# Fitting a nanobody to the charged flank of SecB

How can a small protein grip a surface crowded with charges of both signs? The site considered here spanned strands and helices, with acids and bases interspersed among nonpolar side chains. A group that attracted one residue could repel its neighbor, and burying either meant paying to strip away water.

The target was the protein export chaperone SecB from Rhodobacterales, possibly a single domain of it, and the binder was a nanobody of 116 residues. All the structures and binding outcomes that follow came from computation, and none was measured.

Target sequence: MQPDIQVAVSLDARKRPADHQYEVINKFKVTSKNKVNGDTLFLMELEYGGIFHVEGVADEQMHPFLLIECPRLLFPFIRRIISDVTRDGGFPPLNVDTVDFLALYRQELARRAAETQPAQVS

Starting nanobody: EVQLVESGGGQVETGGSLRLSCQASGSILSISEMAWFRQRPGKEREFVATIDYLLDKTTYGSSVKGRFTISRDNAKSTVYLQMNSLKPEDTAVYYCYARSFFSSSWGQGTQVTVSS

The two are predicted to dock like this:
């Protein structure tokens, strides 16, 4: 039986007290469900963070750097962890497809703009 | 999930001052920006002030620049809005807003009324 796999990704970035240090956290939620009856086969939540020293990045490029480039650098480690943990849990090893972090960033910018700008009321 | 509780609203005379507070709780380490918005009677919600925690940068709406100051106290997980030289047109419900990149929270709002 082929399960239905849903992968949700979110990202955070925060400045640390030390100069030029930032923490970037990738959050993955993986849900596997039976396609026939919708029962959850497993649920995995993974938070994987890295501390980055960042200098020489202009202010207007800092958010894209922390929320696109840094997550992209962390992803290979996340991919390995998910594969190993699913296999160790007695499931076929799950190899998560490459995440388009640029698309995630652009999508969330659009959502933020809609949230903070009043919508036209019908 | 972040919960926001505003306080410090009330009634004040024209030219007076008020200090609004917004205390954050829950997943506060994920917050990258805190802001104040307001909704005047019959108007759409408008931007007042923001503080970007990644850049340590404050930005103000043009109608409040020079009169309002946003600040933070990280030890108390609190953001303040010092409102000076208040005018009747500052009468509004003031909302605290917090976000990480992929999530956001609004407070319930606090009423500020500036009388003539």
């Amino acid at each position: 039986m082929q399960p239905d796999i849903q992968v949700a990704v979110s990202l955070d970035a925060r400045k640390r007290p030390a100069d030029h240090q930032y923490e970037v956290i990738n959050k993955f939620k993986v849900t596997s469900k039976n396609k026939v009856n919708g029962d959850t086969l497993f649920l995995m939540e993974l938070e994987y963070g890295g501390i980055f020293h960042v200098e020489g990045v202009a202010d207007e490029q800092m958010h894209p750097f922390l929320l696109i480039e840094c997550p992209r650098l962390l992803f290979p480690f996340i991919r390995r962890i998910i594969s190993d943990v699913t296999r160790d849990g007695g499931f076929p090893p799950l190899n998560v497809d490459t995440v388009d972090f640029l698309a995630l960033y652009r999508q969330e910018l659009a959502r933020r703009a809609a949230e903070t700008q009043p919508a036209q009321v019908s | 999930e972040v919960q926001l509780v505003e306080s410090g609203g009330g009634q004040v005379e024209t030219g007076g001052s008020l200090r609004l507070s917004c205390q954050a709780s829950g997943s506060i380490l994920s917050i990258s920006e805190m802001a104040w918005f307001r909704q005047r009677p019959g108007k759409e919600r408008e931007f007042v002030a923001t503080i970007d925690y990644l850049l340590d940068k404050t930005t103000y709406g043009s109608s409040v620049k020079g009169r309002f100051t946003i600040s933070r106290d990280n030890a108390k997980s609190t953001v303040y809005l010092q409102m000076n030289s208040l005018k009747p047109e500052d009468t509004a419900v003031y909302y605290c807003y917090a976000r990480s990149f992929f999530s956001s929270s609004w407070g319930q709002g606090t009423q500020v009324t500036v009388s003539s």

Residues are numbered sequentially along each chain, without an antibody numbering scheme. Every mutation was in the nanobody, and each mutant was compared with its parent, the leading design at that moment.

## 1. Ser30Asp and Leu54His

In the starting design, Ser30 of CDR1 rested against the target's Asp12, while Leu54 of CDR2 nestled among SecB's Ala13, Arg14, His63 and Leu66. With Ser30Asp and Leu54His, predicted binding was sharply reduced, and the parent stayed. The mutant could not be placed reliably. One acid facing another and a polar ring in a largely nonpolar niche were both plausible causes.

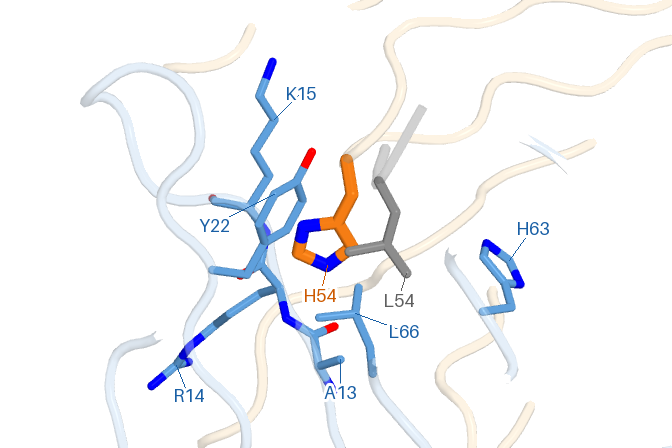
Leu54His, overlaid on the parent's pose near Ala13, Arg14, His63 and Leu66, with the old side chain gray, the new one orange and target residues blue. In every panel, a dashed line is a polar contact in that particular model; the text goes by what most predictions agree on, which may be fewer bonds.

## 2. Leu54Ser and Arg99Asp

Next came Leu54Ser in the same niche, paired with Arg99Asp in CDR3, where the arginine had lain against a fellow positive charge, SecB's Arg112. This mutant ranked far lower and was dropped. No dependable binding geometry emerged. Aspartate might have relieved the repulsion, but both replacements were much shorter and probably surrendered contact surface.

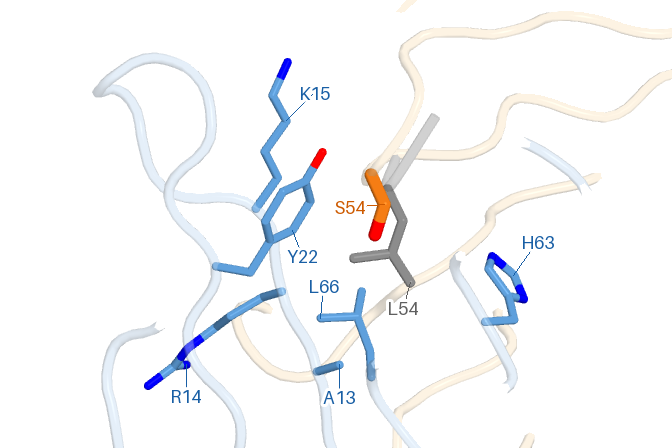
Leu54Ser, overlaid on the parent's pose near the target's Ala13, Arg14, His63 and Leu66.

## 3. Phe102Tyr and Ser104Arg

Both mutations fell in CDR3, where Phe102 touched the target's Ser10 and Leu11, and Ser104 hydrogen-bonded to its Glu115. The pair was computed to be strongly unfavorable and was discarded. Its position on SecB was uncertain. The tyrosine hydroxyl may have lacked a partner, or the long arginine may have run up against the target's Arg111.

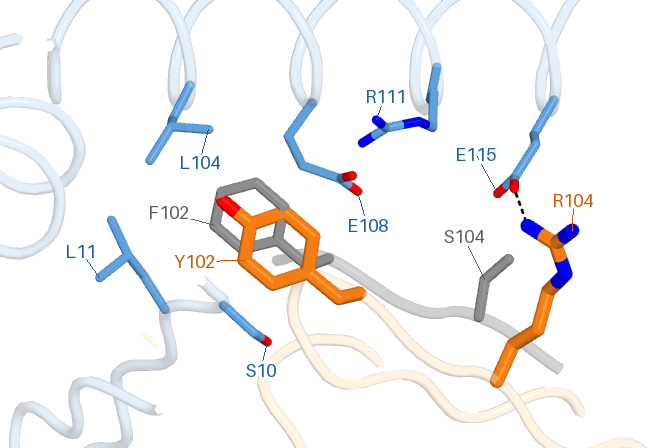
Phe102Tyr and Ser104Arg with the target's Ser10, Leu11, Arg111 and Glu115.

## 4. Leu55Arg and Phe101Trp

Leu55 of CDR2 leaned on SecB's Asp59 and Met62, and Phe101 of CDR3 met its Leu67, Tyr105, Glu108 and Arg112. Changing them to arginine and tryptophan was expected to hurt, so the parent remained. Without a trustworthy complex, I could only suspect that arginine gave up a nonpolar contact or that tryptophan crowded its neighbors.

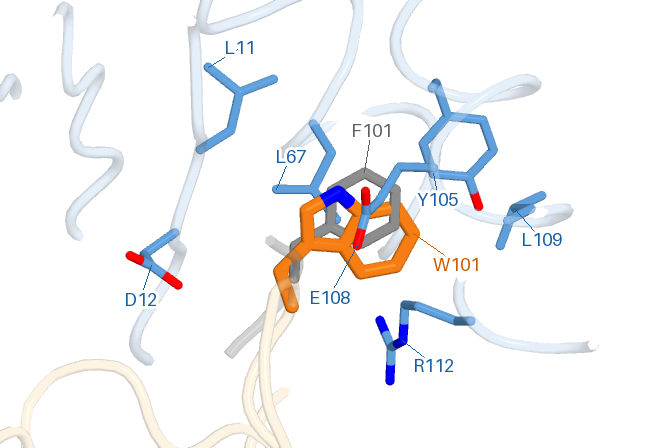
Phe101Trp among the target's Leu11, Leu67, Tyr105, Glu108 and Arg112.

## 5. Leu54Tyr and Ser100Asp

Leu54Tyr put an aromatic ring into the niche by the target's His63 and Leu66. Ser100Asp altered a CDR3 residue whose backbone bonded to SecB's Arg112. The mutant came out far behind in the prediction and was set aside, with no convincing placement. Tyrosine may have fitted the niche poorly, or the new acid may have unsettled CDR3.

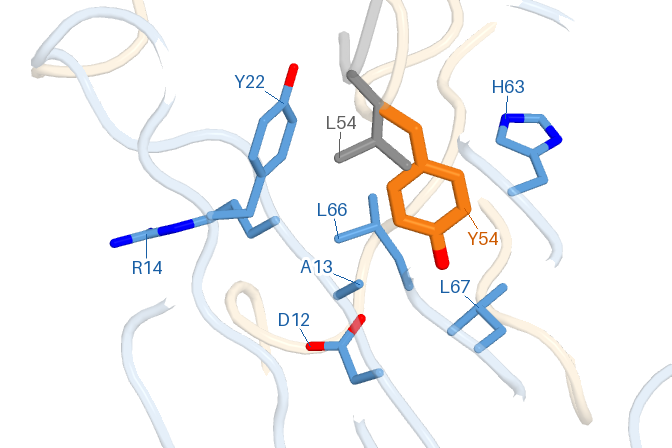
Leu54Tyr beside the target's Ala13, Arg14, Tyr22, His63 and Leu66.

## 6. Tyr97Glu and Phe102Tyr

Tyr97, at the base of CDR3, hydrogen-bonded to the target's Glu115 and lay against Thr116. Tyr97Glu was combined with Phe102Tyr, beside SecB's Ser10 and Leu11. Again the parent held, as predicted binding was greatly reduced. The arrangement was unresolved, but a glutamate facing Glu115 would be expected to repel it. Phe102Tyr had now appeared in two losing pairs, which made it suspect without isolating it.

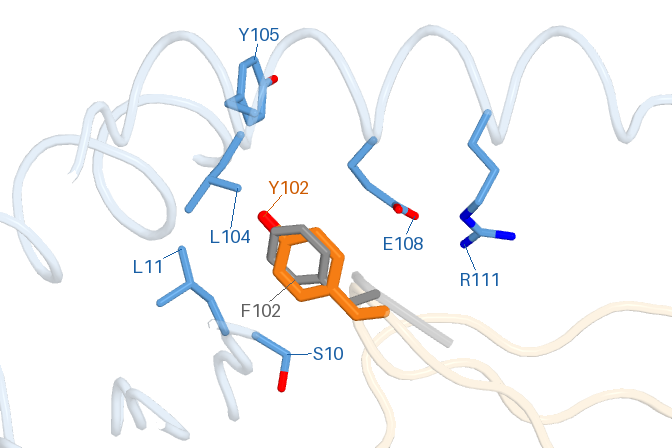
Phe102Tyr near the target's Ser10, Leu11, Leu104 and Glu108.

## 7. Ser100Lys

This mutant carried only Ser100Lys, at the residue whose backbone bonded to the target's Arg112. It ranked far higher and became the parent.

The lysine itself merely grazed SecB's Glu108, Arg111 and Arg112. Nearby, however, the nanobody's Phe102 left the target's Leu11 and gained a backbone hydrogen bond to Glu108, while Ser104 gained a bond to Arg111. The credit belonged to this one mutation, and I inferred that it acted indirectly, by reseating CDR3 along the helix.

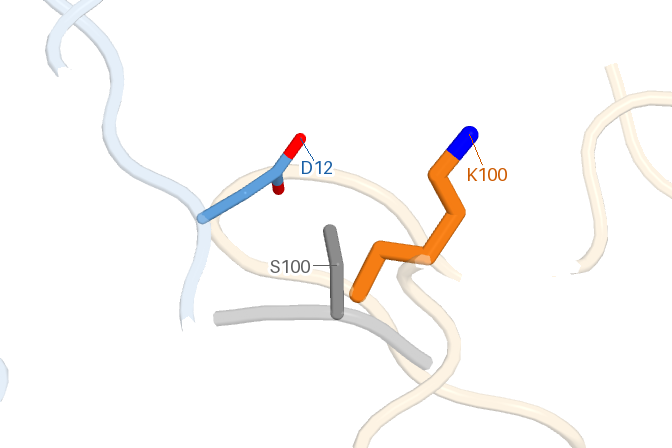
Ser100Lys, shown with the target's Asp12.

## 8. Glu33Ser and Phe102Trp

Glu33 in CDR1 had no persistent partner on SecB, and Phe102 now lay against the target's Leu104, Gln107 and Glu108. Together, Glu33Ser and Phe102Trp were computed to be highly unfavorable, leaving the lysine mutant as parent. No reliable complex was obtained, and the parent's contacts did not explain why.

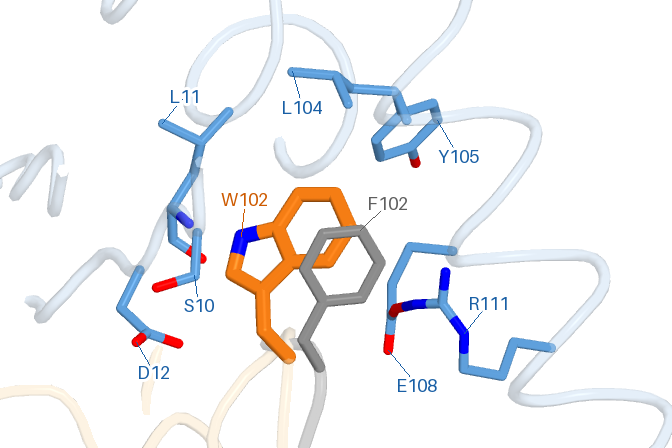
Phe102Trp near the target's Ser10, Leu11, Leu104 and Glu108.

## 9. Phe101Ser and Ser104Asp

Phe101Ser removed a ring that touched SecB's Leu11, Leu67, Tyr105 and Glu108. Ser104Asp replaced a hydroxyl bonded to its Arg111 and Glu115. Predicted binding was essentially unchanged, and the parent was kept.

Ser101 made hydrogen bonds with the target's Asp12 and the backbone of Ala13. Asp104 formed a salt bridge with Arg111 but sat close to the negative Glu115. The nanobody's Phe102 regained Leu11 and lost its bond to Glu108, and its Trp106 reached Thr116. Gains and losses apparently cancelled.

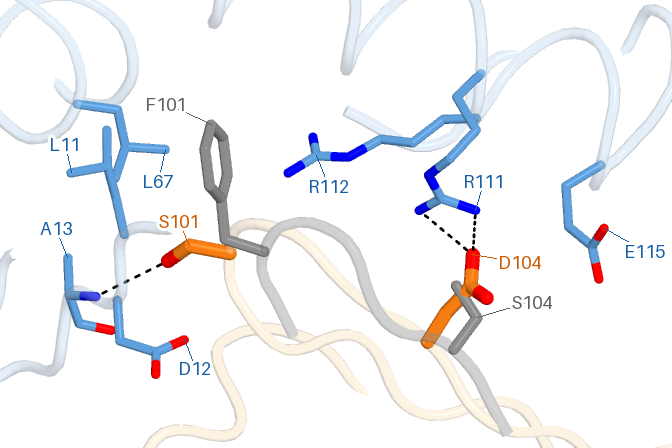
Phe101Ser and Ser104Asp with the target's Asp12, Ala13, Leu67, Arg111 and Glu115.

## 10. Leu29Gln

Leu29 of CDR1 only brushed the target's Arg14. With Leu29Gln, the mutant ranked about level with the parent and was not adopted. Glutamine settled against Arg14, but a neutral contact at this position seemed to be worth little.

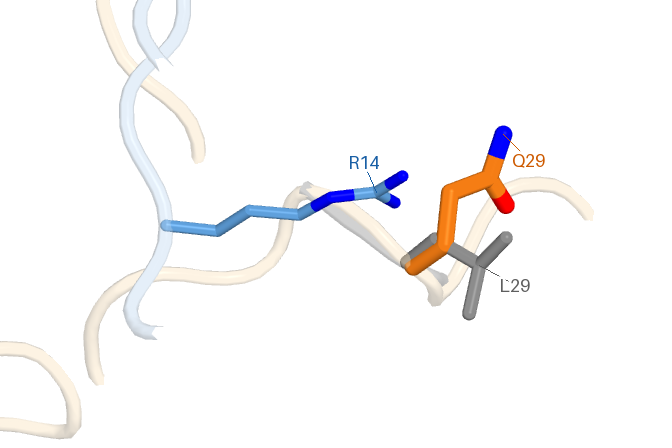
Leu29Gln next to the target's Arg14.

## 11. Leu29Glu and Ser32Asp

Two acids entered CDR1, where Leu29 had faint contact with SecB's Arg14 and Ser32 with its Arg112. This mutant came out ahead in the prediction and took over as parent.

Asp32 formed a salt bridge with Arg112, while Glu29 still only skimmed Arg14. The bridge was the likelier explanation, although neither mutation was tested alone, and glutamate could have attracted Arg14 from a distance.

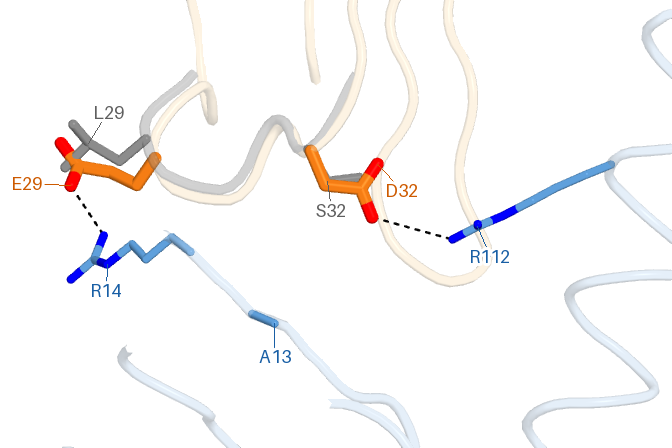
Ser32Asp and Leu29Glu with the target's Ala13, Arg14 and Arg112.

## 12. Tyr97Ile and Phe102Trp

Tyr97Ile removed the hydrogen bond to the target's Glu115 and the ring against Thr116. Phe102Trp enlarged the side chain lying on its Leu104, Gln107 and Glu108. The combination was expected to help, and both mutations were carried forward.

Ile97 made no lasting contact. Trp102 kept the old contacts, added the target's Ser10, and hydrogen-bonded to the backbone of Val9, something a phenylalanine ring cannot do. Elsewhere, the nanobody's Glu33 paired with Arg112, Arg99 paired with Glu115, and Lys57 reached Asp59, while Phe101 lost Leu67.

Tryptophan plausibly linked strand to helix, and the smaller residue at 97 may have freed room for those salt bridges. Yet Phe102Trp had also been in the losing eighth mutant, so its value probably depended on the residues around it.

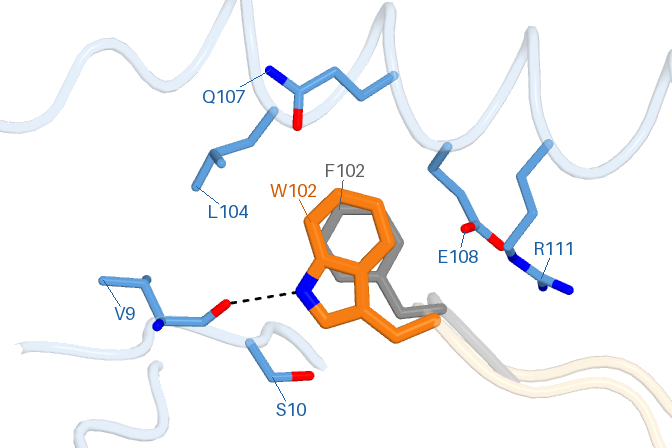
Phe102Trp with the target's Val9, Ser10, Leu104, Gln107 and Glu108.

## 13. Leu54Val and Leu55Asp

Back in CDR2, Leu54 still occupied its niche, and Leu55 touched SecB's Asp59, Met62 and His63. Leu54Val with Leu55Asp ranked much lower, so the parent stood. The binding mode became uncertain. Valine may have been too short for the niche, and aspartate probably repelled Asp59 while abandoning the nonpolar contact with Met62.

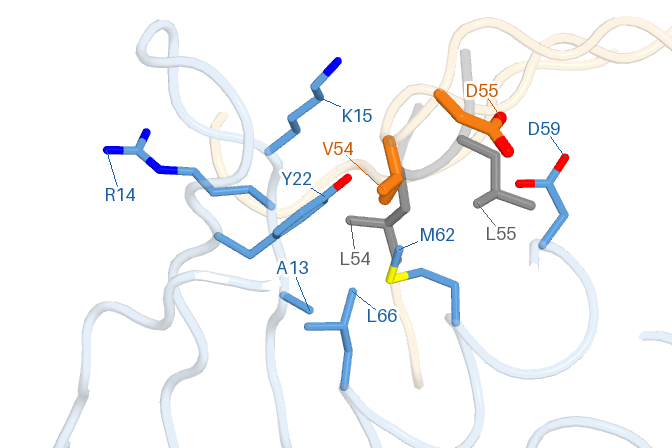
Leu54Val and Leu55Asp, overlaid on the parent's pose near the target's Ala13, Arg14, Asp59, Met62 and Leu66.

## 14. Glu33Ser and Arg99Phe

Glu33 now held a salt bridge to the target's Arg112, and Arg99 lay along Arg112 while bridging to Glu115. After Glu33Ser and Arg99Phe, predicted binding was about the same, and neither was retained.

Ser33 scarcely reached Arg112, but Phe99 rested on Arg112 and Thr116, and the nanobody's Trp106 gained a hydrogen bond to Glu115. These contacts may have compensated for the lost bridges, with Asp32 still available to Arg112.

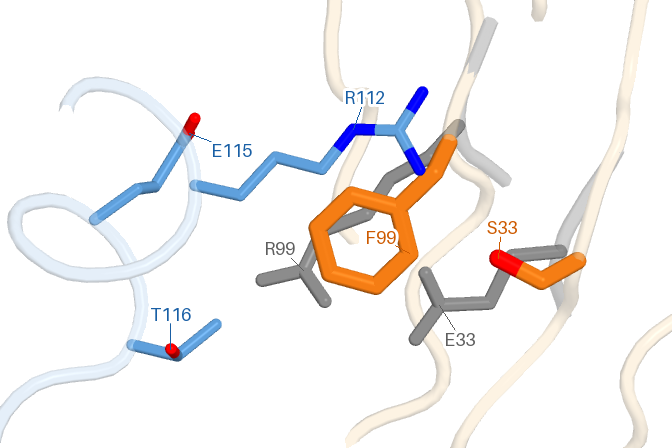
Arg99Phe and Glu33Ser with the target's Arg112, Glu115 and Thr116.

## 15. Ile28Thr

Ile28 in CDR1 made no regular contact with SecB. Ile28Thr was computed to be roughly neutral, and the parent continued. Threonine found no partner either, presumably because this position lay outside the interface.

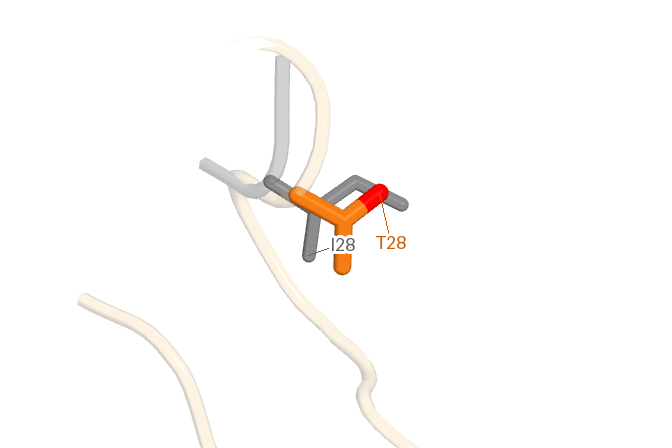
Ile28Thr, with no target residue near enough to be drawn.

## 16. Glu33Trp

Glu33Trp exchanged the acid paired with the target's Arg112 for a large aromatic ring. Predicted binding was severely reduced, the mutant could not be positioned with confidence, and it was rejected. Since serine had been tolerated here alongside Arg99Phe, bulk seemed a likelier cause than loss of charge alone.

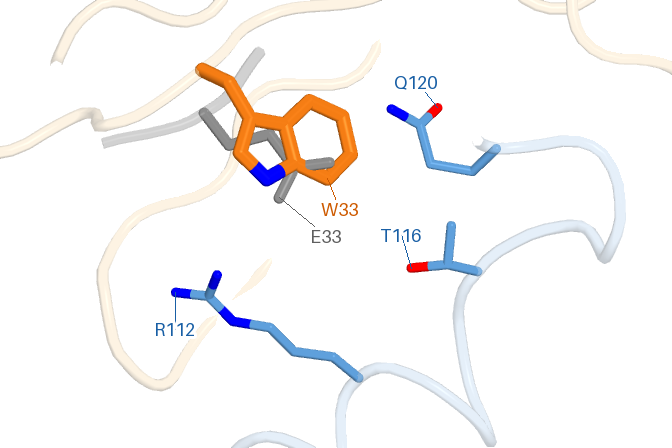
Glu33Trp near the target's Arg112, Thr116 and Gln120.

## What the predictions favored on SecB

The best design was the twelfth mutant, carrying Leu29Glu, Ser32Asp, Tyr97Ile, Ser100Lys and Phe102Trp. It ranked far higher than the start, and its interface was predicted with confidence.

Final nanobody: EVQLVESGGGQVETGGSLRLSCQASGSIESIDEMAWFRQRPGKEREFVATIDYLLDKTTYGSSVKGRFTISRDNAKSTVYLQMNSLKPEDTAVYYCIARKFWSSSWGQGTQVTVSS

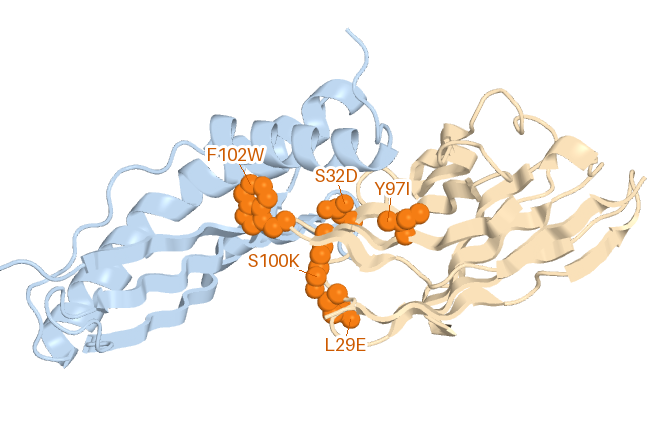
The whole final complex, with the target pale blue, the binder pale orange and side chains that differ from the start as orange spheres.

In CDR3, the predictions favored lysine at 100, apparently for its effect on the loop, whose backbone bonded to SecB's Glu108, Arg111 and Arg112. In that setting, with isoleucine at 97, they favored tryptophan at 102, spanning the target's Val9 and Leu104. Serine at 104 suited its place between the opposite charges of Arg111 and Glu115. Positions 99 and 101 appeared more adaptable.

In CDR1, they favored acids facing the target's arginines. In the final model, Asp32 and Glu33 paired with Arg112, and Glu29 with Arg14. In CDR2, they favored keeping Leu54 against the target's His63 and Leu66, and Leu55 against Met62. Every mutant that replaced either leucine lost ground, although each carried a second mutation.

The clearest thing to avoid was tryptophan at 33. Less certainly, the predictions argued against tyrosine at 102, arginine at 104, and acids at 30, 55 or 97, where they would face SecB's own Asp12, Asp59 or Glu115.